Side-chain substitutions in a nanobody against a bacterial PDZ domain-containing protein

A surface that mixes exposed leucine and methionine with arginine and small polar groups poses a double problem: a binder must cover the hydrocarbon without stranding charges or hydrogen-bonding groups away from water. The target here, a PDZ domain-containing protein from Alphaproteobacteria, presents such a site. All structures and binding outcomes below come from computation, not experiment.

Target sequence: MAPPGGAPAPVSAAAPAAAAPTGPVVDPKRLMAQASLRPRMDGLRIKGFTLAARGDGAALRAAGLQSGDVILAVNGAELNSLQGLSQLSGELSGSSAAEIRFERNGQVQTTTIRTGP

Starting nanobody: DVQLVESGGGLVQAGGSLRVSCAASGRTLKNFWLGWFRQAPGKEREFVAAIFLMFDLPYYADSVKGRFTISRDSAKNTVYLQMNSLKPEDTAVYYCAAFNEVEVPEDPDFDLLDYWGQGTQVTVSS

The predicted pose of the binder on its target:
Amino acid sequence: MAPPGGAPAPVSAAAPAAAAPTGPVVDPKRLMAQASLRPRMDGLRIKGFTLAARGDGAALRAAGLQSGDVILAVNGAELNSLQGLSQLSGELSGSSAAEIRFERNGQVQTTTIRTGP
Amino acid sequence: DVQLVESGGGLVQAGGSLRVSCAASGRTLKNFWLGWFRQAPGKEREFVAAIFLMFDLPYYADSVKGRFTISRDSAKNTVYLQMNSLKPEDTAVYYCAAFNEVEVPEDPDFDLLDYWGQGTQVTVSS
């Protein structure tokens, strides 16, 4: 029996080291076209952006998002200003993956949106 | 390079209504809050209501919520404050102000706001 300290080696076929992409790849242009974002306010300050689906919403669902989600951060950068919309767009278009932190039903959650191979 | 011009102040009996206006001219104000502060004699200036022009999102102080309505005419770059159910405590000079969303001060420090009007007197008699 391999010792527990060698656990990463036994999962080389199923582990991240197998380098196989997981989850669906989402076209960032289609994703942005299906998303309507409005600021969620805390007083006079922007605290994220509330998502509403446009069209059939298929790209949003493939990304693990739905109407009513409040987008809080992309790749660790907080979305607390109007510049946050440009930052979100830039991260989705400029990388093969983007980590989205969002709020759903009062709970903070994370999804990773894969935009390339 | 932004000018704010208030109008519509005056004297009104308690329980009455008054509408004040603020016309903004100069540069584009899309990324601004445009709204109202007031100052009664011997008191500090306090926030009343503002609207975030890009999204038409209003925000009200608790003391006026339900009685005052802020609105705007985007074609004229003008903001209105409809004040209903007025009380003597609403007596103050009402100042129009514009401030950038990225420069919204931490809670009590509105002294750093970008643009102010000259003020208009609202007096509510009992």

Numbering is sequential along each chain rather than by an antibody scheme. All substituted residues belong to the binder. Each trial is compared with the parent, the best design so far, and its substitutions are discarded unless stated otherwise.

Trial 1 combines p.Phe55Ala, p.Tyr59Leu and p.Pro105Tyr. In CDR2, Phe55 rests against target Arg38, Pro39 and Leu82, and Tyr59 against target Gly43 and Leu44; in CDR3, the Pro105 backbone hydrogen-bonds to target Arg45. Predicted binding is weaker. The variant cannot be placed reliably, but alanine plausibly leaves the surface beneath the Phe55 ring uncovered.

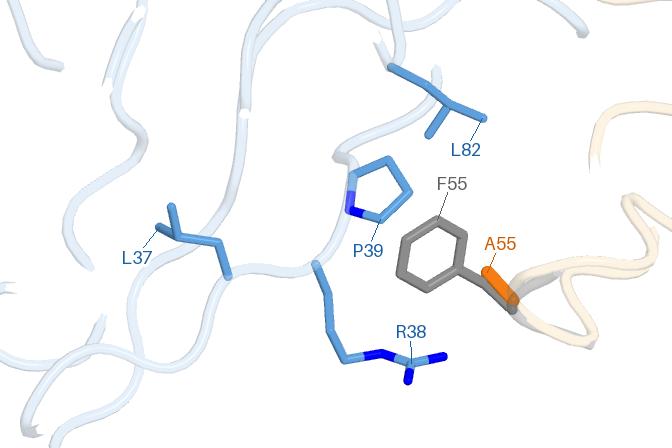
Binder p.Phe55Ala is overlaid on the parent's pose near target Arg38, Pro39 and Leu82, with the old side chain gray, the new orange and target residues blue. The close-ups each come from a single predicted structure, whose polar contacts are dashed; the text follows the consensus of the predictions, so the two can differ.

Trial 2 makes p.Phe55Gly, p.Glu101Asp and p.Glu106Arg. Besides the Phe55 ring, this alters CDR3 Glu101, which contacts target Ser81 and hydrogen-bonds to the target Leu82 backbone, and Glu106, which forms a salt bridge with target Arg45. The variant underperforms badly in silico. No dependable pose emerges; ring loss, a shortened acid and repulsion between arginines could each contribute.

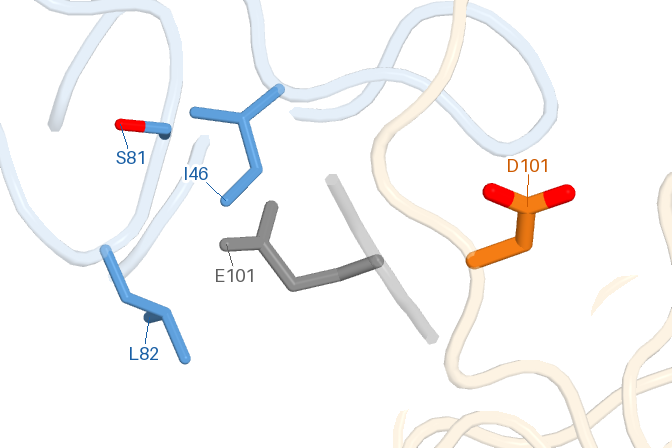
Binder p.Glu101Asp is overlaid on the parent's pose beside target Ile46, Ser81 and Leu82.

Trial 3 alters CDR3 with p.Val102Ile, p.Pro105Ala and p.Asp107Glu. Val102 grazes target Ser81, while the Pro105 backbone and Asp107 carboxylate engage target Arg45. The set is predicted to diminish binding greatly. The pose is uncertain, so contacts cannot explain this, although removing proline may loosen the loop.

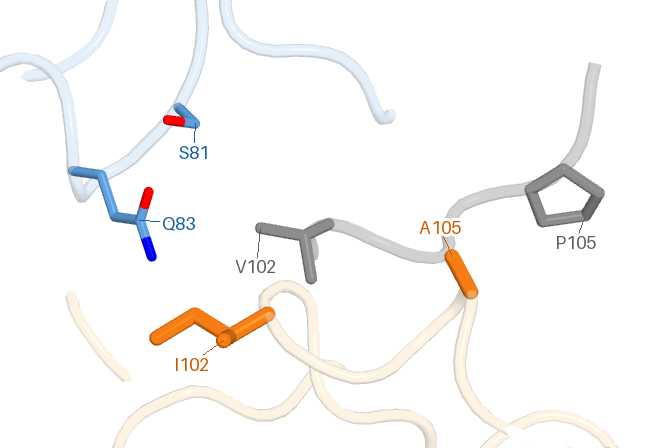
Binder p.Val102Ile and p.Pro105Ala appear in the parent's pose with target Ser81 and Gln83.

Trial 4 introduces p.Phe52Asn, p.Tyr59Ser and p.Glu106Gln. CDR2 Phe52 leans on target Leu82, Tyr59 covers target Gly43 and Leu44, and Glu106 pairs with target Arg45. Predicted binding is far weaker, and the new contacts are unresolved. Small polar groups probably shield leucines poorly, and glutamine cannot form a salt bridge.

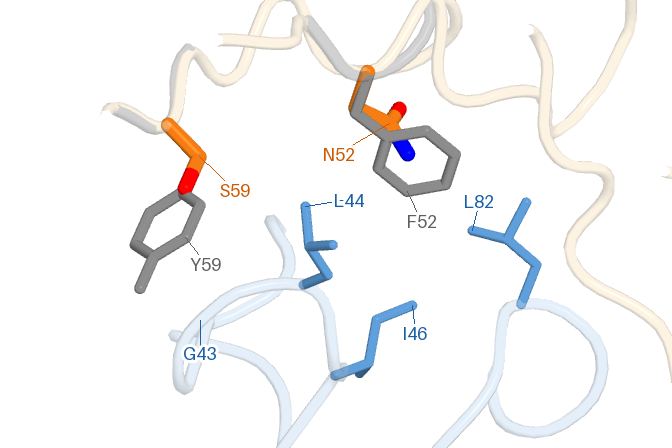
Binder p.Tyr59Ser and p.Phe52Asn appear in the parent's pose with target Gly43, Leu44 and Leu82.

Trial 5 joins p.Phe52Leu, p.Leu57Thr and p.Glu101Asp. Phe52 and Glu101 both meet target Leu82, and CDR2 Leu57 touches target Pro39 and Met41. In silico, the variant underperforms by a wide margin and lacks a settled pose. Threonine offers less hydrocarbon, and aspartate, one methylene shorter than glutamate, may not reach the target backbone.

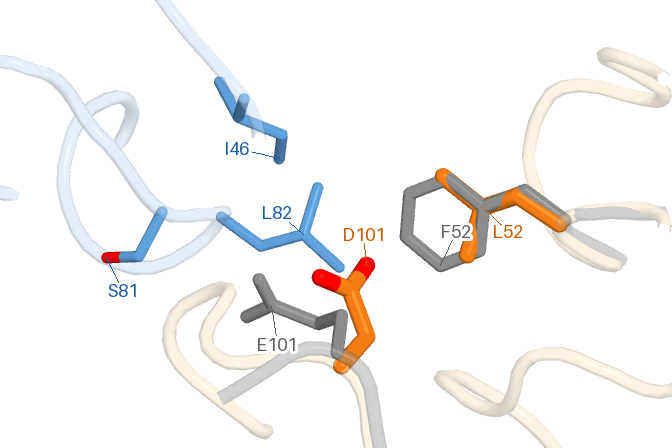
Binder p.Glu101Asp and p.Phe52Leu are overlaid on the parent's pose near target Ser81 and Leu82.

Trial 6 makes only p.Phe99Lys, replacing a CDR3 ring that lies against target Leu44. This is predicted to diminish binding sharply. No trustworthy complex results, but binder Trp33, Phe47 and Tyr59 also surround that leucine in the parent, so lysine probably brings an unpaired charge into a hydrophobic enclosure.

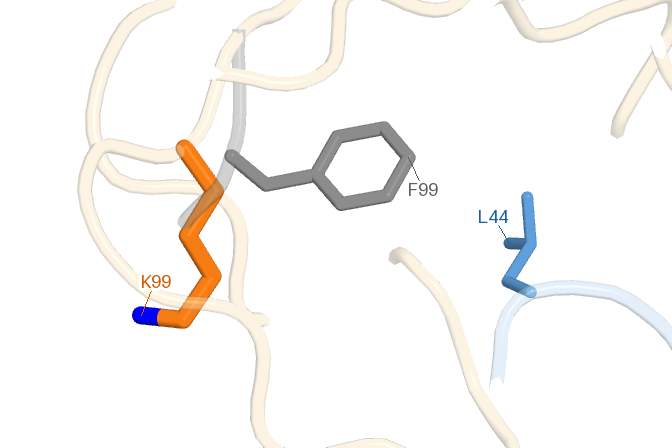
Binder p.Phe99Lys is overlaid on the parent's pose beside target Leu44.

Trial 7 combines p.Phe52Pro, p.Tyr59Lys and p.Val104Ile. Phe52 contacts target Leu82, while Tyr59 and CDR3 Val104 flank target Leu44. Predicted binding is much weaker, with no clear placement. Proline may distort the CDR2 backbone, and added charge or bulk may disturb the fit around the target loop.

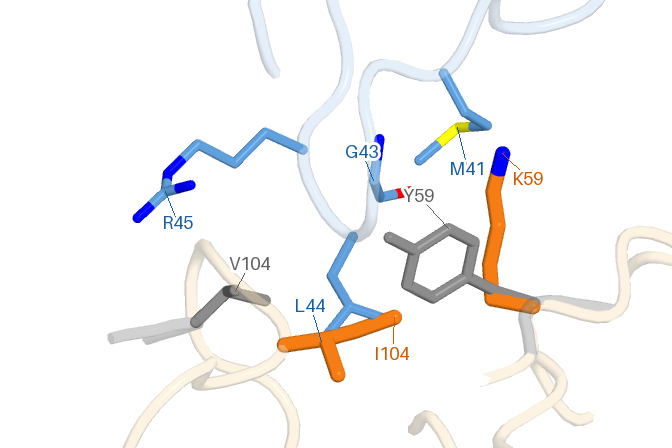
Binder p.Tyr59Lys and p.Val104Ile appear in the parent's pose with target Gly43, Leu44 and Arg45.

Trial 8 alters CDR2 with p.Phe52Ser, p.Leu57Ser and p.Tyr59His. Together, the original residues cover target Pro39, Met41, Gly43, Leu44 and Leu82. The variant underperforms severely in silico. Its contacts are undetermined, but all three replacements are more polar and probably suit this largely nonpolar surface less well.

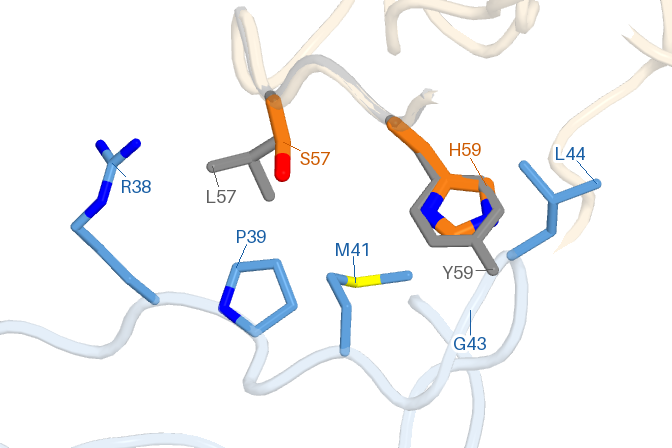
Binder p.Tyr59His and p.Leu57Ser appear in the parent's pose with target Pro39, Met41 and Leu44.

Trial 9 makes p.Phe52Tyr, p.Tyr59Leu and p.Asp107Asn, at residues touching target Leu82, Leu44 and Arg45, respectively. Predicted binding is far weaker. Without a reliable pose the cause stays open; the added hydroxyl at 52 and the missing flat ring at 59 are both candidates.

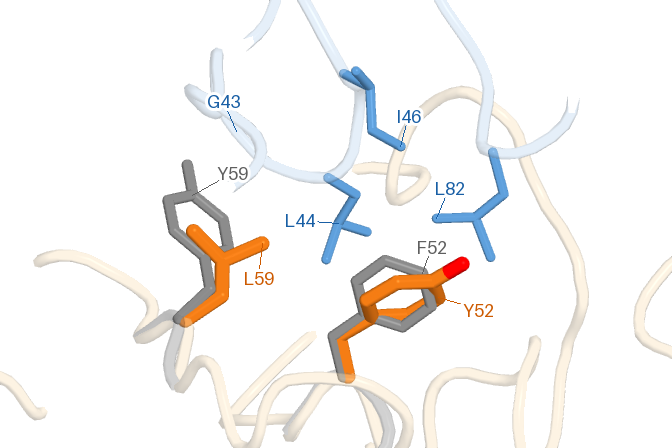
Binder p.Tyr59Leu and p.Phe52Tyr are overlaid on the parent's pose near target Leu44 and Leu82.

Trial 10 introduces p.Phe52Ser, p.Tyr59Thr and p.Glu106Asp, replacing the rings on target Leu82 and Leu44 and an acid paired with target Arg45. Together they are predicted to diminish binding greatly, and no firm pose is found. Charge is conserved, so lost nonpolar coverage or shorter reach is the likelier cause.

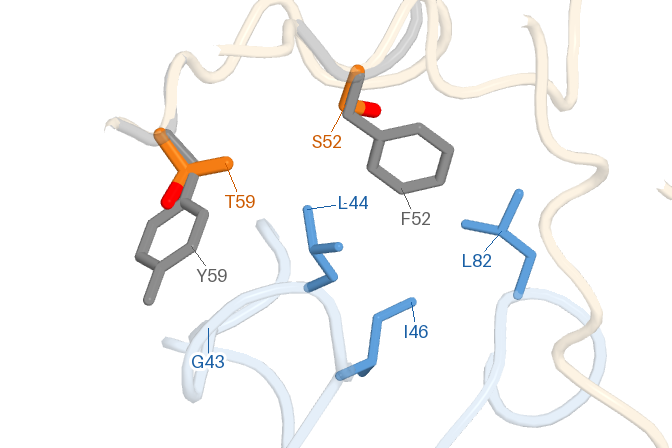
Binder p.Tyr59Thr and p.Phe52Ser appear in the parent's pose with target Gly43, Leu44 and Leu82.

Trial 11 makes only p.Val102Gln, where valine just brushes target Ser81. Predicted binding is stronger, and the variant becomes the parent. Gln102 now sits against that serine, while binder Val104 gains contact with target Arg45 and binder Pro105 loses its backbone hydrogen bond there. A longer side chain with a polar tip seems better suited to this polar edge.

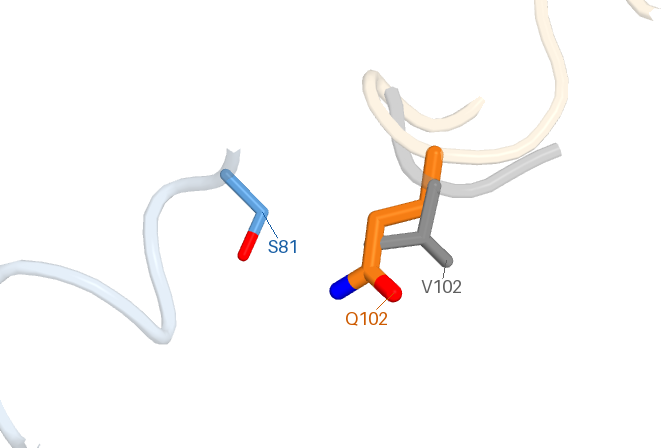
Binder p.Val102Gln is shown beside target Ser81.

Trial 12 tests p.Val104Asp at a valine now touching both target Leu44 and Arg45. The variant underperforms heavily in silico and cannot be positioned with confidence. Although aspartate could in principle pair with the arginine, stripping water from a carboxylate beside leucine probably costs more than such pairing returns.

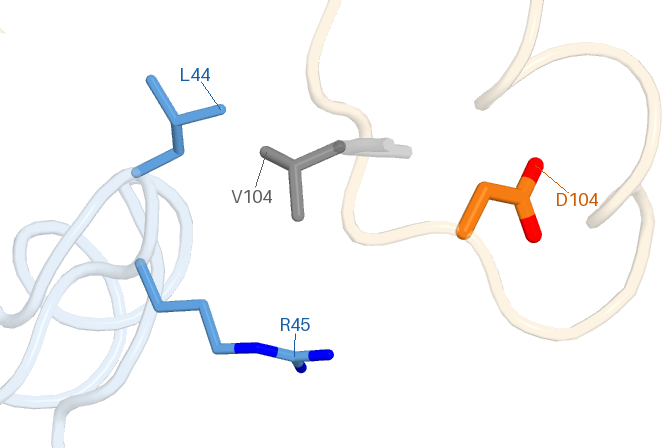
Binder p.Val104Asp is overlaid on the parent's pose beside target Leu44 and Arg45.

Trial 13 combines p.Phe52Leu, p.Phe55Leu and p.Tyr59Phe. In this parent Phe52 meets target Ile46 and Leu82, Phe55 spans target Arg38, Pro39 and Leu82, and Tyr59 covers target Gly43 and Leu44. Predicted binding is much weaker, and the pose is unresolved. All three replacements are hydrophobic, which suggests that shape, or the tyrosine hydroxyl, also matters.

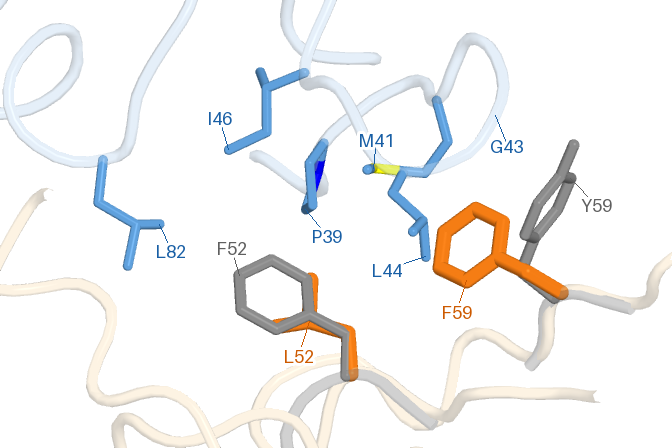
Binder p.Tyr59Phe and p.Phe52Leu appear in the parent's pose with target Gly43, Leu44, Ile46 and Leu82.

Trial 14 makes p.Asn31Gly, p.Phe52Tyr and p.Pro108Ile. CDR1 Asn31 skims target Leu82, Phe52 contacts target Ile46 and Leu82, and CDR3 Pro108 has no lasting target partner. The combination is predicted to diminish binding steeply. No reliable contacts emerge; a hydroxyl among nonpolar groups or greater loop flexibility might be responsible.

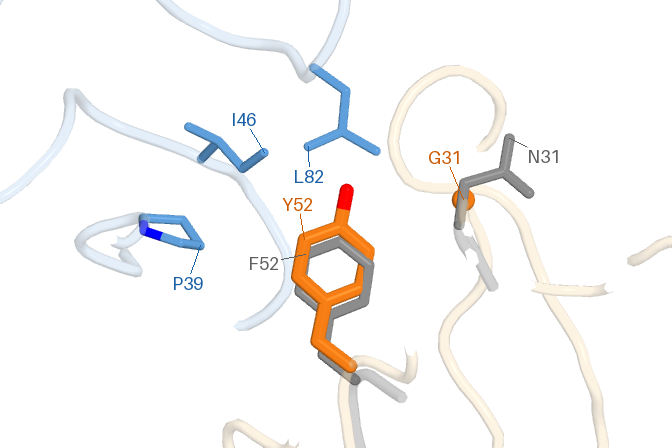
Binder p.Phe52Tyr and p.Asn31Gly are shown with target Pro39, Ile46 and Leu82.

Trial 15 joins p.Phe52Tyr, p.Tyr59Leu and p.Phe99Leu, changing one ring beside target Ile46 and Leu82 and two around target Leu44. In silico the variant underperforms greatly, leaving its placement in doubt. Branched leucines may enclose target Leu44 less completely than broad aromatic faces do, although the effects are not separated.

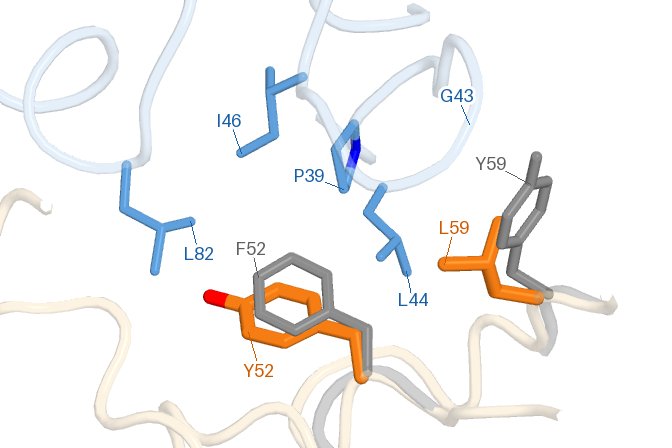
Binder p.Tyr59Leu and p.Phe52Tyr appear in the parent's pose with target Leu44, Ile46 and Leu82.

Trial 16 introduces p.Phe52Leu, p.Met54Ser and p.Glu103Val. Phe52 touches target Ile46 and Leu82, CDR2 Met54 also touches that leucine, and CDR3 Glu103 makes no consistent contact. The variant outperforms the parent in silico and replaces it. Leu52 retains only target Leu82, Ser54 merely grazes it, and Val103 stays off the target. Meanwhile, binder Asn31 settles against target Leu82, and binder Gln102 gains a hydrogen bond to target Gln83. Smaller CDR2 side chains may let this helix seat differently, but no single substitution can be credited. Because leucine is tolerated at 52 here, its companions in trials 5 and 13 become likelier causes of those losses.

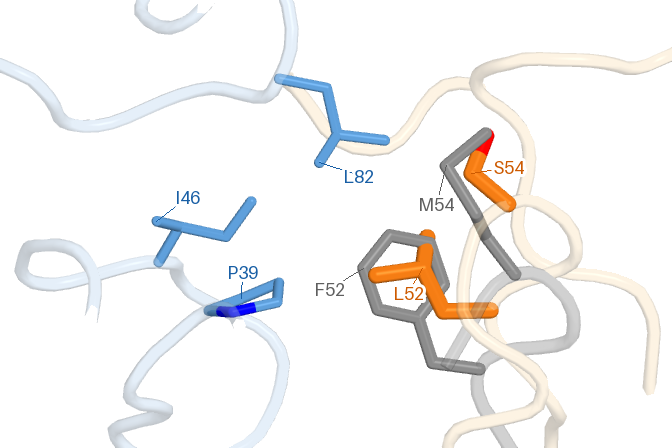
Binder p.Phe52Leu and p.Met54Ser are shown with target Pro39, Ile46 and Leu82.

Trial 17 combines p.Leu57Ile, p.Asp107Ser and p.Asp111Ser. Leu57 now contacts only target Met41, Asp107 forms a salt bridge with target Arg45, and CDR3 Asp111 has no regular target partner. The set is predicted to boost binding and is carried forward. Ile57 reaches target Arg38, Pro39 and Met41. Neither serine holds a target contact, but binder Glu106 regains the salt bridge to target Arg45 that it had at the start. Isoleucine's branching may fit the target strand better, and one acid appears sufficient for the arginine, though neither effect is isolated.

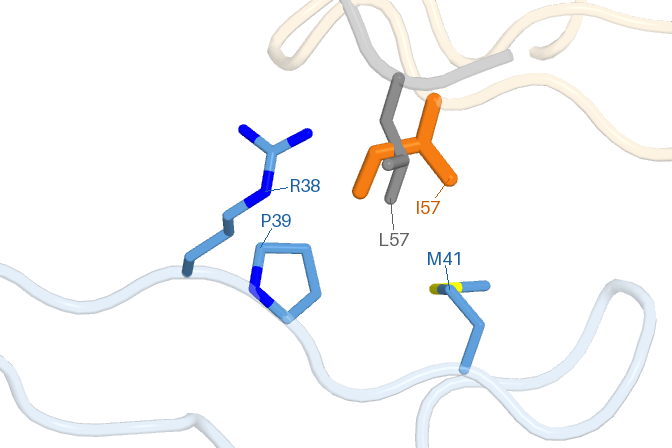
Binder p.Leu57Ile is shown with target Arg38, Pro39 and Met41.

Trial 18 makes p.Lys30Ser, p.Val104Asp and p.Leu113Ile. Val104 lies against target Leu44 and Arg45, whereas CDR1 Lys30 and CDR3 Leu113 lack persistent target contacts. Predicted binding is far weaker. Asp104 loses the leucine and scarcely meets the arginine, while Ser30 and Ile113 remain unengaged. Binder Phe55 gains contact with target Leu85, but binder Gln102 leaves target Ser81 and binder Glu106 loses its salt bridge. Given trial 12, aspartate at this nonpolar position is the probable cause.

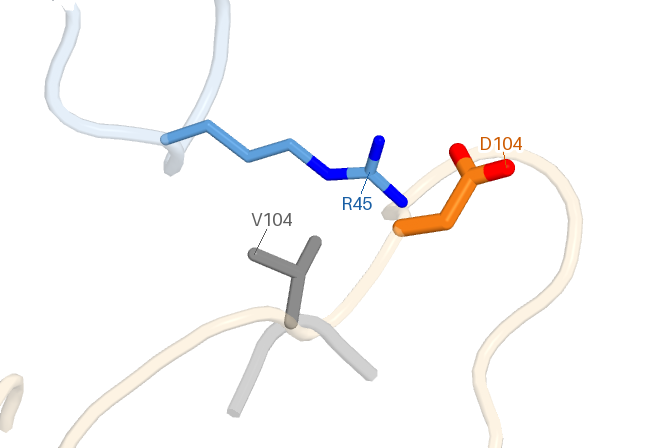
Binder p.Val104Asp is shown near target Arg45, with the parent overlaid on the new pose.

The best design overall comes from trial 17, and its predicted binding is far stronger than that of the starting nanobody, with a confidently modelled interface. It carries p.Phe52Leu, p.Met54Ser, p.Leu57Ile, p.Val102Gln, p.Glu103Val, p.Asp107Ser and p.Asp111Ser.

Final sequence: DVQLVESGGGLVQAGGSLRVSCAASGRTLKNFWLGWFRQAPGKEREFVAAILLSFDIPYYADSVKGRFTISRDSAKNTVYLQMNSLKPEDTAVYYCAAFNEQVVPESPDFSLLDYWGQGTQVTVSS

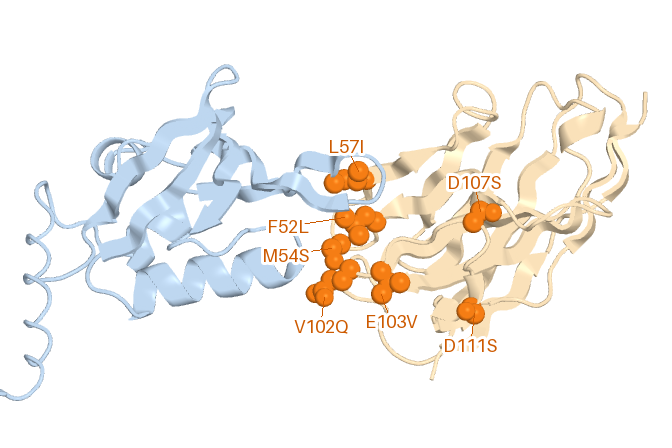
The final complex is shown with the target pale blue, the binder pale orange and side chains that differ from the start as orange spheres.

The predictions favor a hydrophobic enclosure for target Leu44, built from binder Trp33, Phe47, Tyr59, Phe99, Val104 and Pro105, with Trp33 also hydrogen-bonding to the leucine's backbone. Trp33 and Phe47 are never varied, so their roles rest on modelled contacts alone. Along the target strand bearing Arg38, Pro39 and Met41, the favored binder has an aromatic ring at 55, whose backbone hydrogen-bonds to that arginine, and a branched hydrocarbon at 57. Position 52 need not be aromatic, at least alongside binder Ser54 and Val103.

Around this core, the predictions favor long polar side chains on the binder: Glu101 for the target Leu82 backbone, Gln102 for target Ser81 and Gln83, and Glu106 for target Arg45. They most clearly disfavor charge beside target Leu44, as with lysine at binder position 99 or aspartate at 104. Replacing binder Phe55 or Tyr59, or shortening Glu101, is also disfavored, though that evidence comes only from combined substitutions.